**Seminar notes: substitutions in a nanobody against a DUF2187 domain**

The target was the DUF2187 domain-containing protein from Sporosarcina, and the binder was a nanobody.

Target sequence: MYAIHYFEDKVEVLNVASRIIPAADESVRIKGRNGKIVSVEKVGETKYFVVVEFEKIVEKSSANLSKFGMKRK

Starting nanobody, numbered sequentially along the chain: QVQLVESGGGLVQAGGSLRLSCAASGSISSIYVMGWYRQAPGKQRELVATISSDGSTDYADSVKGRFTISRDNAKNTVYLQMNSLKPEDTAVYYCRHVQVRRSLLEGYWGQGTQVTVSS

Computed backbone of the complex, before any changes:
Amino acid sequence: MYAIHYFEDKVEVLNVASRIIPAADESVRIKGRNGKIVSVEKVGETKYFVVVEFEKIVEKSSANLSKFGMKRK
Amino acid sequence: QVQLVESGGGLVQAGGSLRLSCAASGSISSIYVMGWYRQAPGKQRELVATISSDGSTDYADSVKGRFTISRDNAKNTVYLQMNSLKPEDTAVYYCRHVQVRRSLLEGYWGQGTQVTVSS
């Protein structure tokens, strides 16, 4: 059983116990946010650090972007 | 960038003690794990002991009860107190620093320091 610490920059967004160690480039969903594992590093006998890059909100906000763009164009 | 400077290795008789030091300098994150790995000739590099920025420690089974890792936060330095040394502890000991910075895992190795335990 491993402690997996997930980070977005310097903010720990999830800490879970798991028998499975995640891999780089693996897709993840953490607390409603989609992201991709950037890197994984063993930092103890049973402890791993994982950095995640989450999807940008801009595509989910395209309706707001279209409203601003249409009004001005 | 982080630079690591190891010291404290040497030759010691079985049953003796040594203390290793690893001083970190440069752009040090508030989120890190530091510690030592070791590599004996013809063997794979193995984890020995680590200490996290939150103070938690971890030890390889082969060194539990004999080795103690500690940290001086003011000096950004970790120490490995090695007691009851055995010939099987003979290896090059490498300081390892892993940190989370700029949305990346950054890993650094020291140059290594030789520990030789004579029987």

Nothing here was measured: the structures and the outcomes alike are computed, and whether any of these designs really binds is unknown.

1. Round one made a single substitution, V98→K, in CDR3 of the binder. Against the target, the V98→K form was predicted to perform worse than the template, which was still the starting design. So the starting design stayed. The change put a long, positively charged chain where a small greasy one had been. Neither version had a pose reliable enough to read contacts from, so the structures could not tell us why the lysine ranked lower.

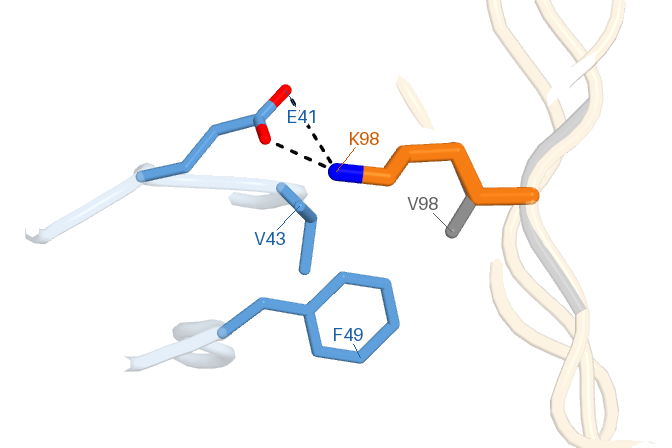
Close-up of V98→K, with the old side chain in gray, the new one in orange and target residues E41, V43 and F49 in blue; the old binder is laid onto the new pose. Here and below, any dashes link polar atoms that lie close in one sampled model; only those that persist from model to model count as bonds in the text.

2. Round two paired I31→P in CDR1 with L104→R in CDR3. I31→P/L104→R probably improves binding, according to the prediction, and the pair became the new template. Before the change there was no trustworthy pose. Afterwards the binder's P31 sat against F7 and K10 of the target, while R104 made only slight contact with the target's V51. Proline is compact and fairly greasy, which plausibly suits a neighbor like F7. But the two substitutions arrived together, so neither could be given the credit.

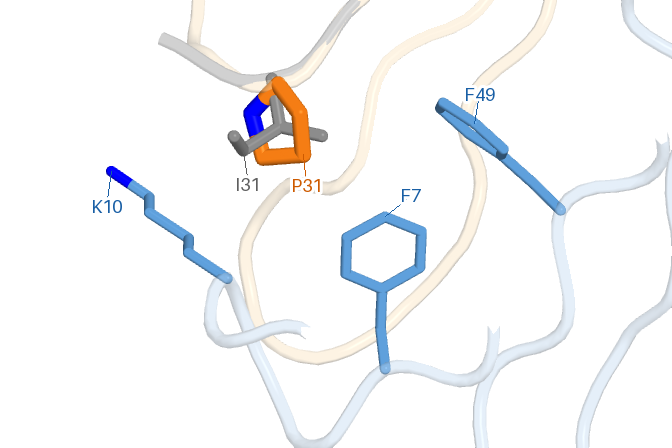
Close-up of I31→P, with target residues F7, K10 and F49.

3. Round three combined Y32→F in CDR1 with D58→T in CDR2. Looking at Y32→F/D58→T, the predicted binding verdict was unfavorable, and the template was kept. In that template, the binder's Y32 only grazed F49 of the target. D58 did more: it rested against G44 and E45, and its side chain hydrogen-bonded to the backbone of E45 and T46. With the double change, neither position had a dependable placement. Threonine is polar but carries no charge, so it may be a poor stand-in for aspartate here. The pairing left each substitution's share unsettled.

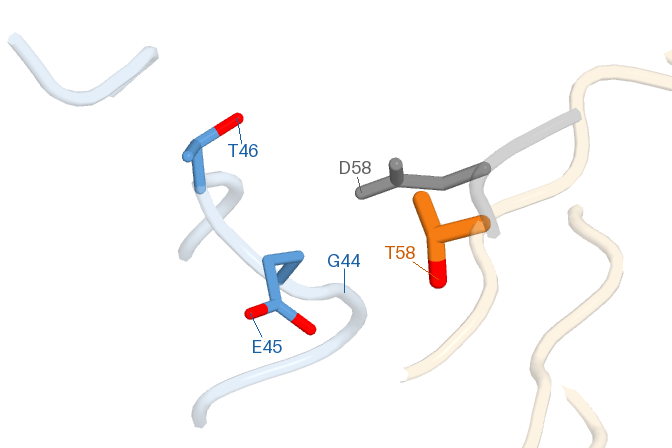
Close-up of D58→T, with target residues G44, E45 and T46.

4. Round four made one substitution, G107→V, near the end of CDR3. Per the model, G107→V probably enhances recognition of the target, and by a large margin, so it went into the template. G107 had made no lasting contact with the target; V107 settled against E41. Elsewhere on the binder, R96 now also lay against E41 and its side chain hydrogen-bonded to the backbone of K42, while T50 lost its hydrogen bond to the backbone of V43. Glycine has no side chain to offer, so the likeliest reason is simply that valine supplied some contact surface.

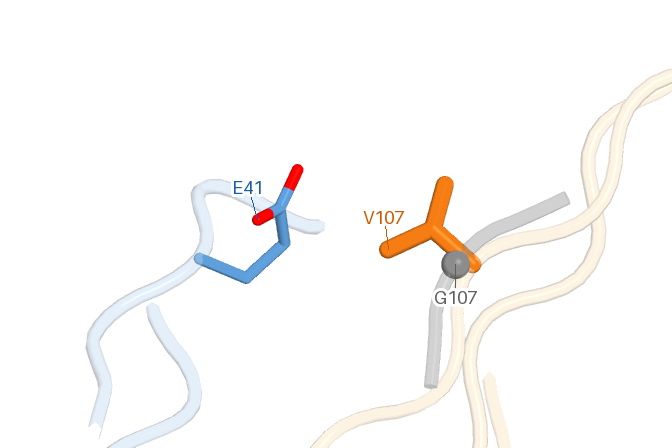
Close-up of G107→V, with target residue E41.

5. Round five joined V33→T in CDR1 to D54→E in CDR2. Against the target, the V33→T/D54→E form was predicted to perform worse than the running best, and it was dropped. The binder's V33 had been packed against V43 and F49 of the target; T33 kept V43 but lost F49. Position 54 had no lasting contact with either side chain. Threonine is about valine's size but more polar, which may suit these greasy neighbors less well. The contacts pointed toward position 33, though the pairing stopped us from proving it.

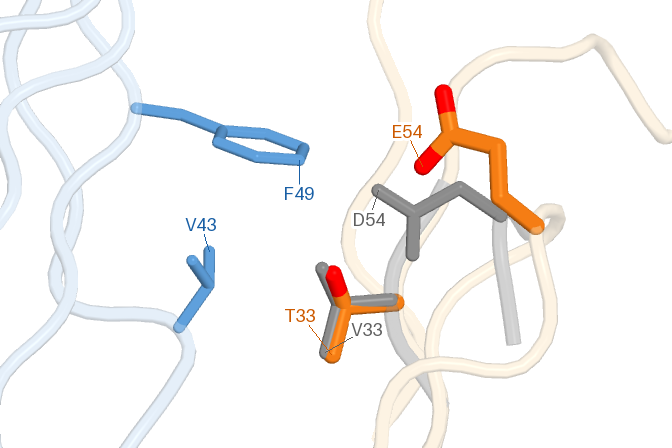
Close-up of V33→T and D54→E, with target residues V43 and F49.

6. Round six took the arginine that had come in at CDR3 position 104 and made it isoleucine: R104→I. The substitution probably impairs binding, by the model's estimate, so R104 stayed in the template. Here the contacts were little help. Arginine and isoleucine both made only slight contact with V51 of the target, and nothing else was seen to change. One might have expected a greasy side chain to do well beside a valine, but the prediction went the other way, and the structures did not show why.

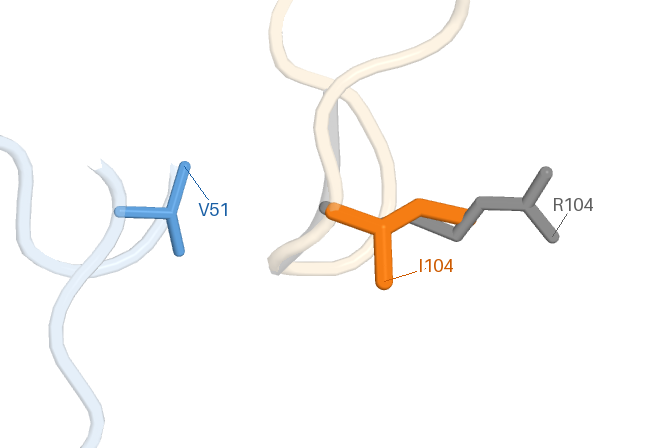
Close-up of R104→I, with target residue V51.

7. Round seven put S30→W in CDR1 together with L105→V in CDR3. Looking at S30→W/L105→V, the computed verdict was strongly unfavorable, and the template did not change. S30 had barely met the target's K10. L105 was a much busier residue, nestled among S39, V40, E41, F49 and V51. In the variant, neither position could be placed with confidence. Valine is greasy like leucine but smaller, so it may have filled that site less completely. The bulky tryptophan came in at the same time, however, and the damage could not be divided between them.

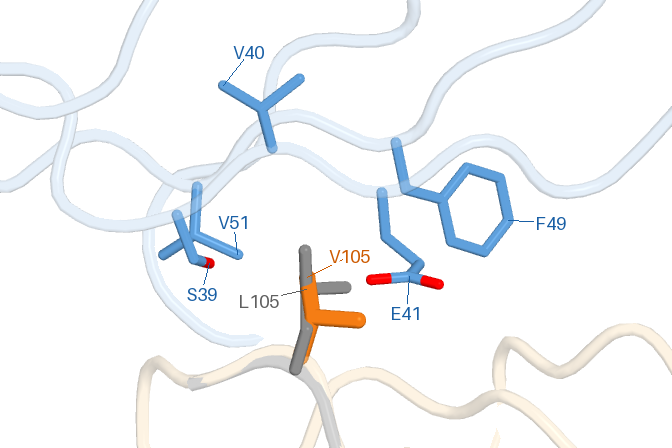
Close-up of L105→V, with target residues S39, V40, E41, F49 and V51.

8. Round eight returned to CDR2 with D58→Y alone. Per the model, D58→Y probably impairs recognition of the target, and severely; the template kept its aspartate. D58 had leaned on E45 of the target while its side chain hydrogen-bonded to that residue's backbone. Y58 still leaned on E45, but the hydrogen bond was gone. Tyrosine is much larger than aspartate and has no negative charge. The likely lesson was that touching E45 is not enough, and that the small acid's polar contact matters.

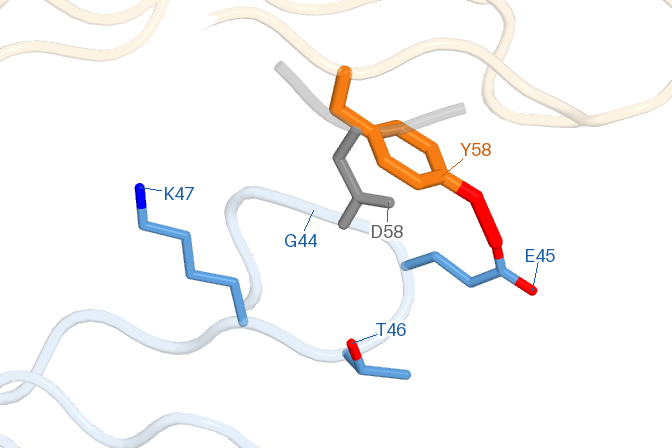
Close-up of D58→Y, with target residues G44, E45, T46 and K47.

9. Round nine paired S29→E in CDR1 with L105→W in CDR3. Against the target, the S29→E/L105→W form was predicted to perform far worse than the template, which was carried on unchanged. S29 had hydrogen-bonded to K10 of the target, and L105 held its place among S39, V40, E41, F49 and V51. Both positions lost their dependable placement. On charge alone, a glutamate might have suited a lysine, yet no such contact appeared. Tryptophan is far bigger than leucine and may not have fitted the site, but again two changes were mixed.

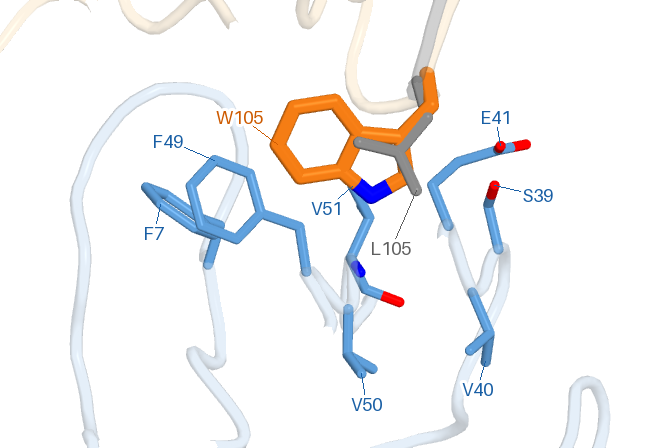
Close-up of L105→W, with target residues F7, S39, V40, E41, F49, V50 and V51.

10. Round ten tested D58→V on its own. The substitution probably impairs binding, with a large predicted loss, and D58 stayed. This time the side chain was close to aspartate in size but greasy, with no charge and nothing to hydrogen-bond with. The aspartate's contact with E45, and its hydrogen bond to the E45 backbone, gave way to no reliable pose at all. Since this substitution stood alone, it strengthened the inference that position 58 needs its polar, acidic group.

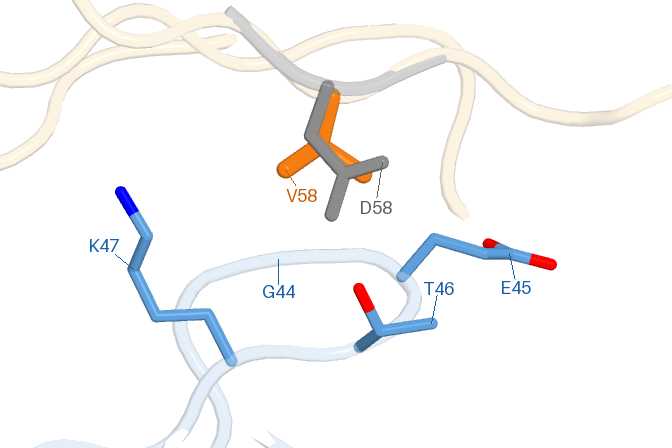
Close-up of D58→V, with the variant laid onto the earlier design's pose and target residues G44, E45, T46 and K47.

11. Round eleven went back to position 98 in CDR3, now with V98→P. Looking at V98→P, the predicted verdict was very unfavorable, and valine remained in the template. By this stage the binder's V98 could be seen resting against E41 and V43 of the target. With proline there, the placement was no longer trustworthy. Proline is not much different in size or greasiness, but its ring restricts the backbone, so the loop may have been unable to keep its shape.

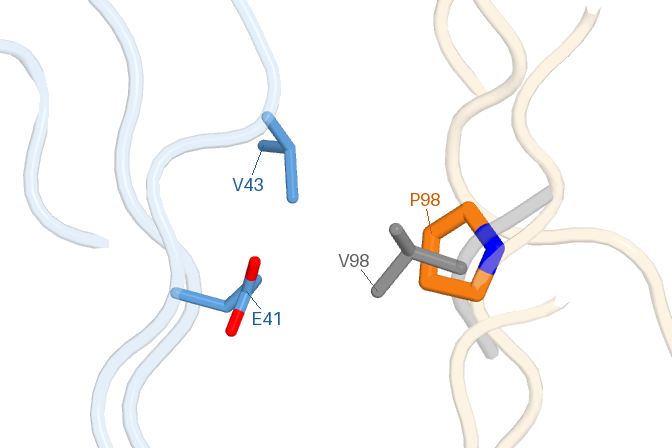
Close-up of V98→P, with the variant laid onto the earlier design's pose and target residues E41 and V43.

12. Round twelve made V107→I, a slightly larger version of the valine already in CDR3. Per the model, V107→I probably leaves recognition of the target intact: it ranked about level, and the template kept V107. Both side chains packed against E41. Around them, the backbone of the binder's R102 gained a hydrogen bond to D9 of the target, while V98 lost its contact with E41. Valine and isoleucine are both greasy and similar in shape, which probably explains why the swap mattered so little.

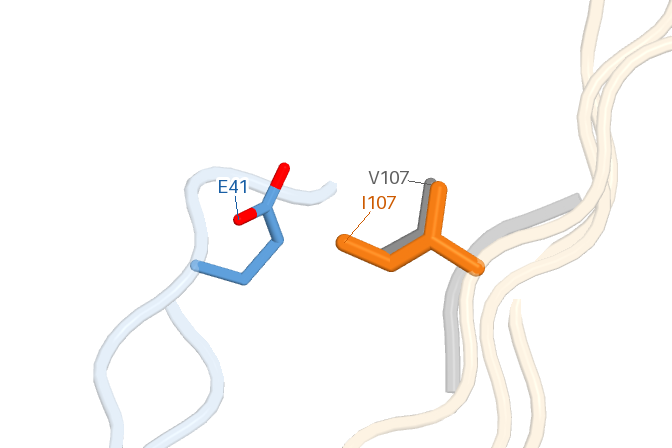
Close-up of V107→I, with target residue E41.

13. Round thirteen made two substitutions in CDR2, S56→M and D58→Y. Against the target, the S56→M/D58→Y form was predicted to perform far worse than the running best, so neither was kept. S56 had only skimmed K47 of the target, while D58 touched E45 and hydrogen-bonded to its backbone. Neither new side chain could be placed reliably. D58→Y had already fared very badly alone, so losing the aspartate was probably enough to sink the pair. What methionine did at 56 could not be read from this round.

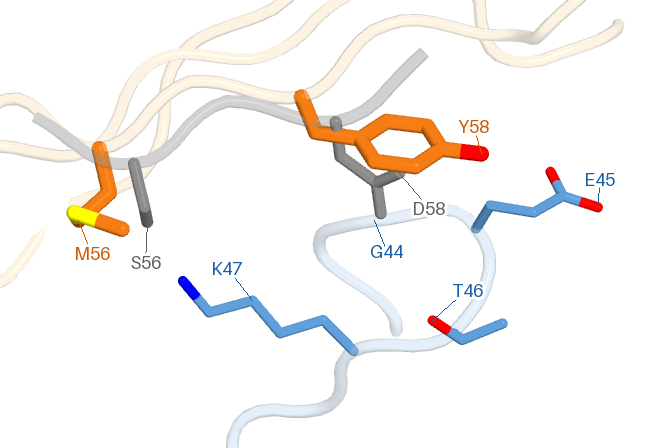
Close-up of S56→M and D58→Y, with target residues G44, E45, T46 and K47.

14. Round fourteen made S29→P in CDR1. The substitution probably improves binding, the model said, and P29 joined the template. Locally this looked like a loss: S29 had hydrogen-bonded to the target's K10, and P29 made no lasting contact. The gains were elsewhere. T50's side chain hydrogen-bonded to the backbone of V43, and R102 packed against D9 and formed a salt bridge with it. In exchange, R96 no longer packed on E41, and the backbone of S103 lost its hydrogen bond to D9. Perhaps the rigid proline helped indirectly, by steadying the loop.

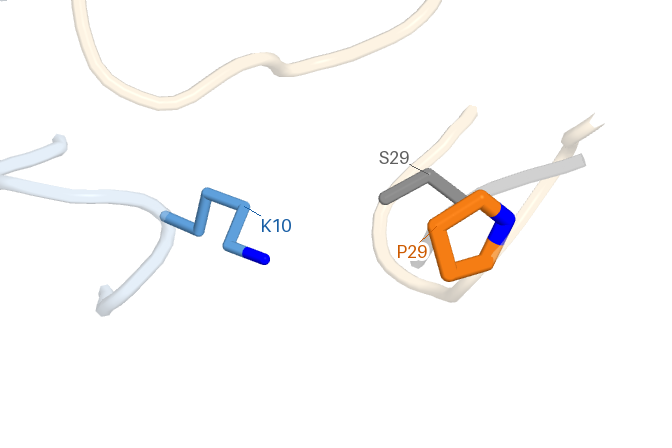
Close-up of S29→P, with target residue K10.

15. Round fifteen made R96→P in CDR3. Looking at R96→P, the predicted binding verdict was heavily unfavorable, and the arginine stayed. R96 had been doing two jobs: a salt bridge with E41 of the target, and a side-chain hydrogen bond to the backbone of K42. Proline can do neither, and the pose was no longer dependable. The simplest inference was that a positive charge is valuable opposite the negative E41.

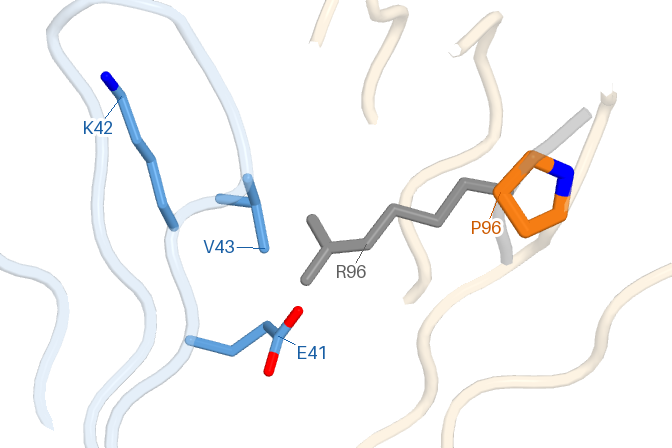
Close-up of R96→P, with target residues E41, K42 and V43.

16. Round sixteen combined P29→S in CDR1, restoring the original serine, with S56→I in CDR2. Per the model, P29→S/S56→I probably impairs recognition of the target, and the template held. S29 regained its hydrogen bond to K10, but I56 lost the one S56 had made to K47. Other contacts shifted too. R96 packed on E41 again and the S103 backbone bonded to D9, while T50 lost the V43 backbone, S52 lost K47 and D58 lost G44. Greasy isoleucine cannot replace serine's polar contact, but the restored serine may have contributed to the drop as well.

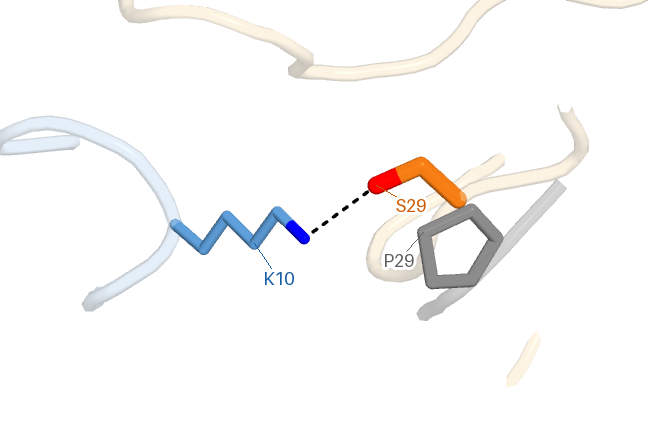
Close-up of P29→S, with target residue K10.

17. Round seventeen tried R96→L in CDR3. Against the target, the R96→L form was predicted to perform far worse than the template, so R96 was kept once more. The salt bridge with E41 and the hydrogen bond to the K42 backbone both disappeared, and L96 made no lasting contact. A new backbone-to-backbone hydrogen bond between the binder's R102 and the target's D9 did not make up for it. Leucine is a good-sized side chain but has no charge, which again suggested that the charge was what counted.

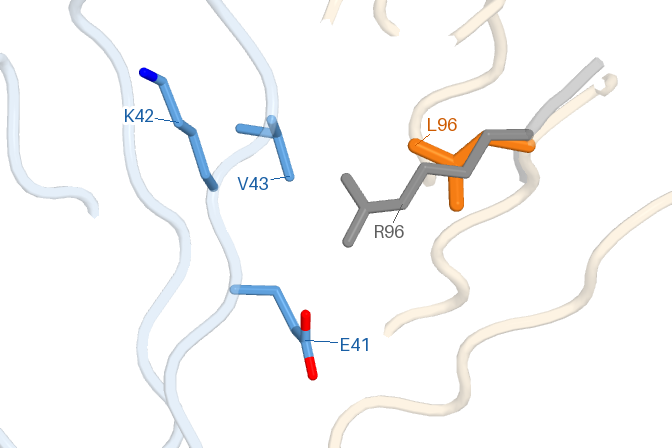
Close-up of R96→L, with target residues E41, K42 and V43.

18. Round eighteen made V100→L and S103→W, both in CDR3. V100→L/S103→W probably impairs binding, with a large predicted loss, and the template was left alone. V100 had packed against F7 and F49 of the target; L100 kept F7 but exchanged F49 for K10. Position 103 brushed V38 and V51 both before and after. Meanwhile P31 lost its contact with F7. Both new side chains were larger, so crowding was a reasonable suspicion, but the pair did not show which one was responsible.

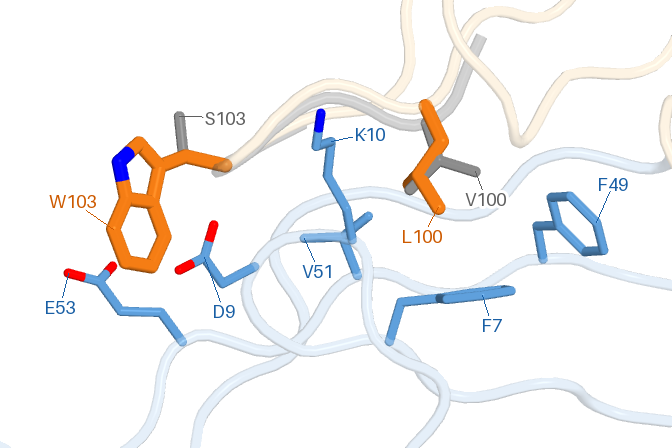
Close-up of V100→L and S103→W, with target residues F7, D9, K10, F49, V51 and E53.

19. Round nineteen made R104→H in CDR3. Looking at R104→H, the predicted verdict was neutral, and the template kept its arginine. R104 had lightly touched S39 and V51; H104 lightly touched those two and V38. The R102 backbone also gained a hydrogen bond to the D9 backbone. Histidine and arginine are both polar, nitrogen-bearing side chains, which may be why this site accepted either one when isoleucine had ranked lower.

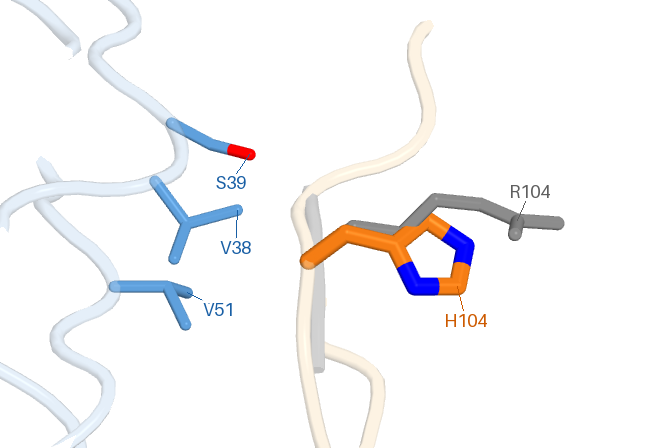
Close-up of R104→H, with target residues V38, S39 and V51.

The best design overall was therefore the one that entered round fifteen, carrying S29→P, I31→P, L104→R and G107→V. It was predicted to be far better than the starting nanobody, with a confident modelled interface.

Best design: QVQLVESGGGLVQAGGSLRLSCAASGSIPSPYVMGWYRQAPGKQRELVATISSDGSTDYADSVKGRFTISRDNAKNTVYLQMNSLKPEDTAVYYCRHVQVRRSRLEVYWGQGTQVTVSS

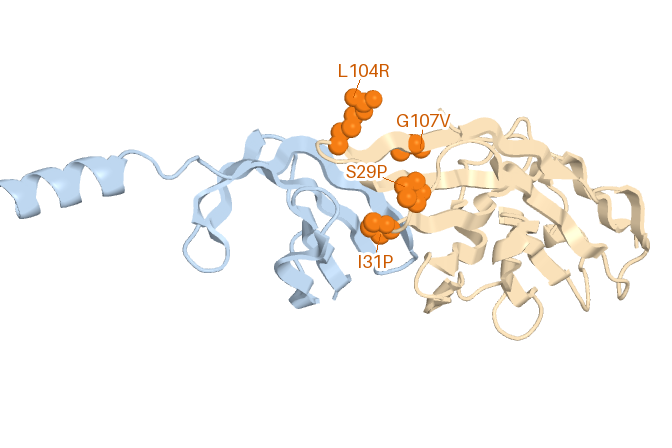
The whole final complex, with the target in pale blue, the binder in pale orange, and the side chains that differ from the start shown as orange spheres.

So what does this target want from a binder? The predictions favor a CDR3 that does most of the work. Position 96 should carry a positive charge for E41; proline and leucine both failed badly there. Position 98 favors valine against E41 and V43, over lysine or proline. Position 105 seems to want leucine, since both the smaller valine and the larger tryptophan went with heavy losses, though always alongside another change. Position 107 wants a greasy, branched side chain, and valine and isoleucine did equally well. Position 104 favors arginine or histidine over isoleucine, for reasons the contacts leave open. Valine at 100 looks worth keeping near F7 and F49, though its only test was a paired one.

In CDR2, aspartate at 58 is the clearest requirement. Tyrosine and valine each failed alone, and threonine did poorly in a pair. Serine at 56 probably helps through K47, and greasy replacements are best avoided, though that evidence is mixed with other changes. In CDR1, proline at 29 is favored over serine, and proline at 31 came in with a winning pair. Valine at 33 is probably better than threonine beside V43 and F49.

In short, the predictions favor compact greasy side chains near F7, V43 and F49, a positive charge opposite E41, and a small acid reaching the backbone at E45. They warn against trading away those polar contacts for bulk or grease.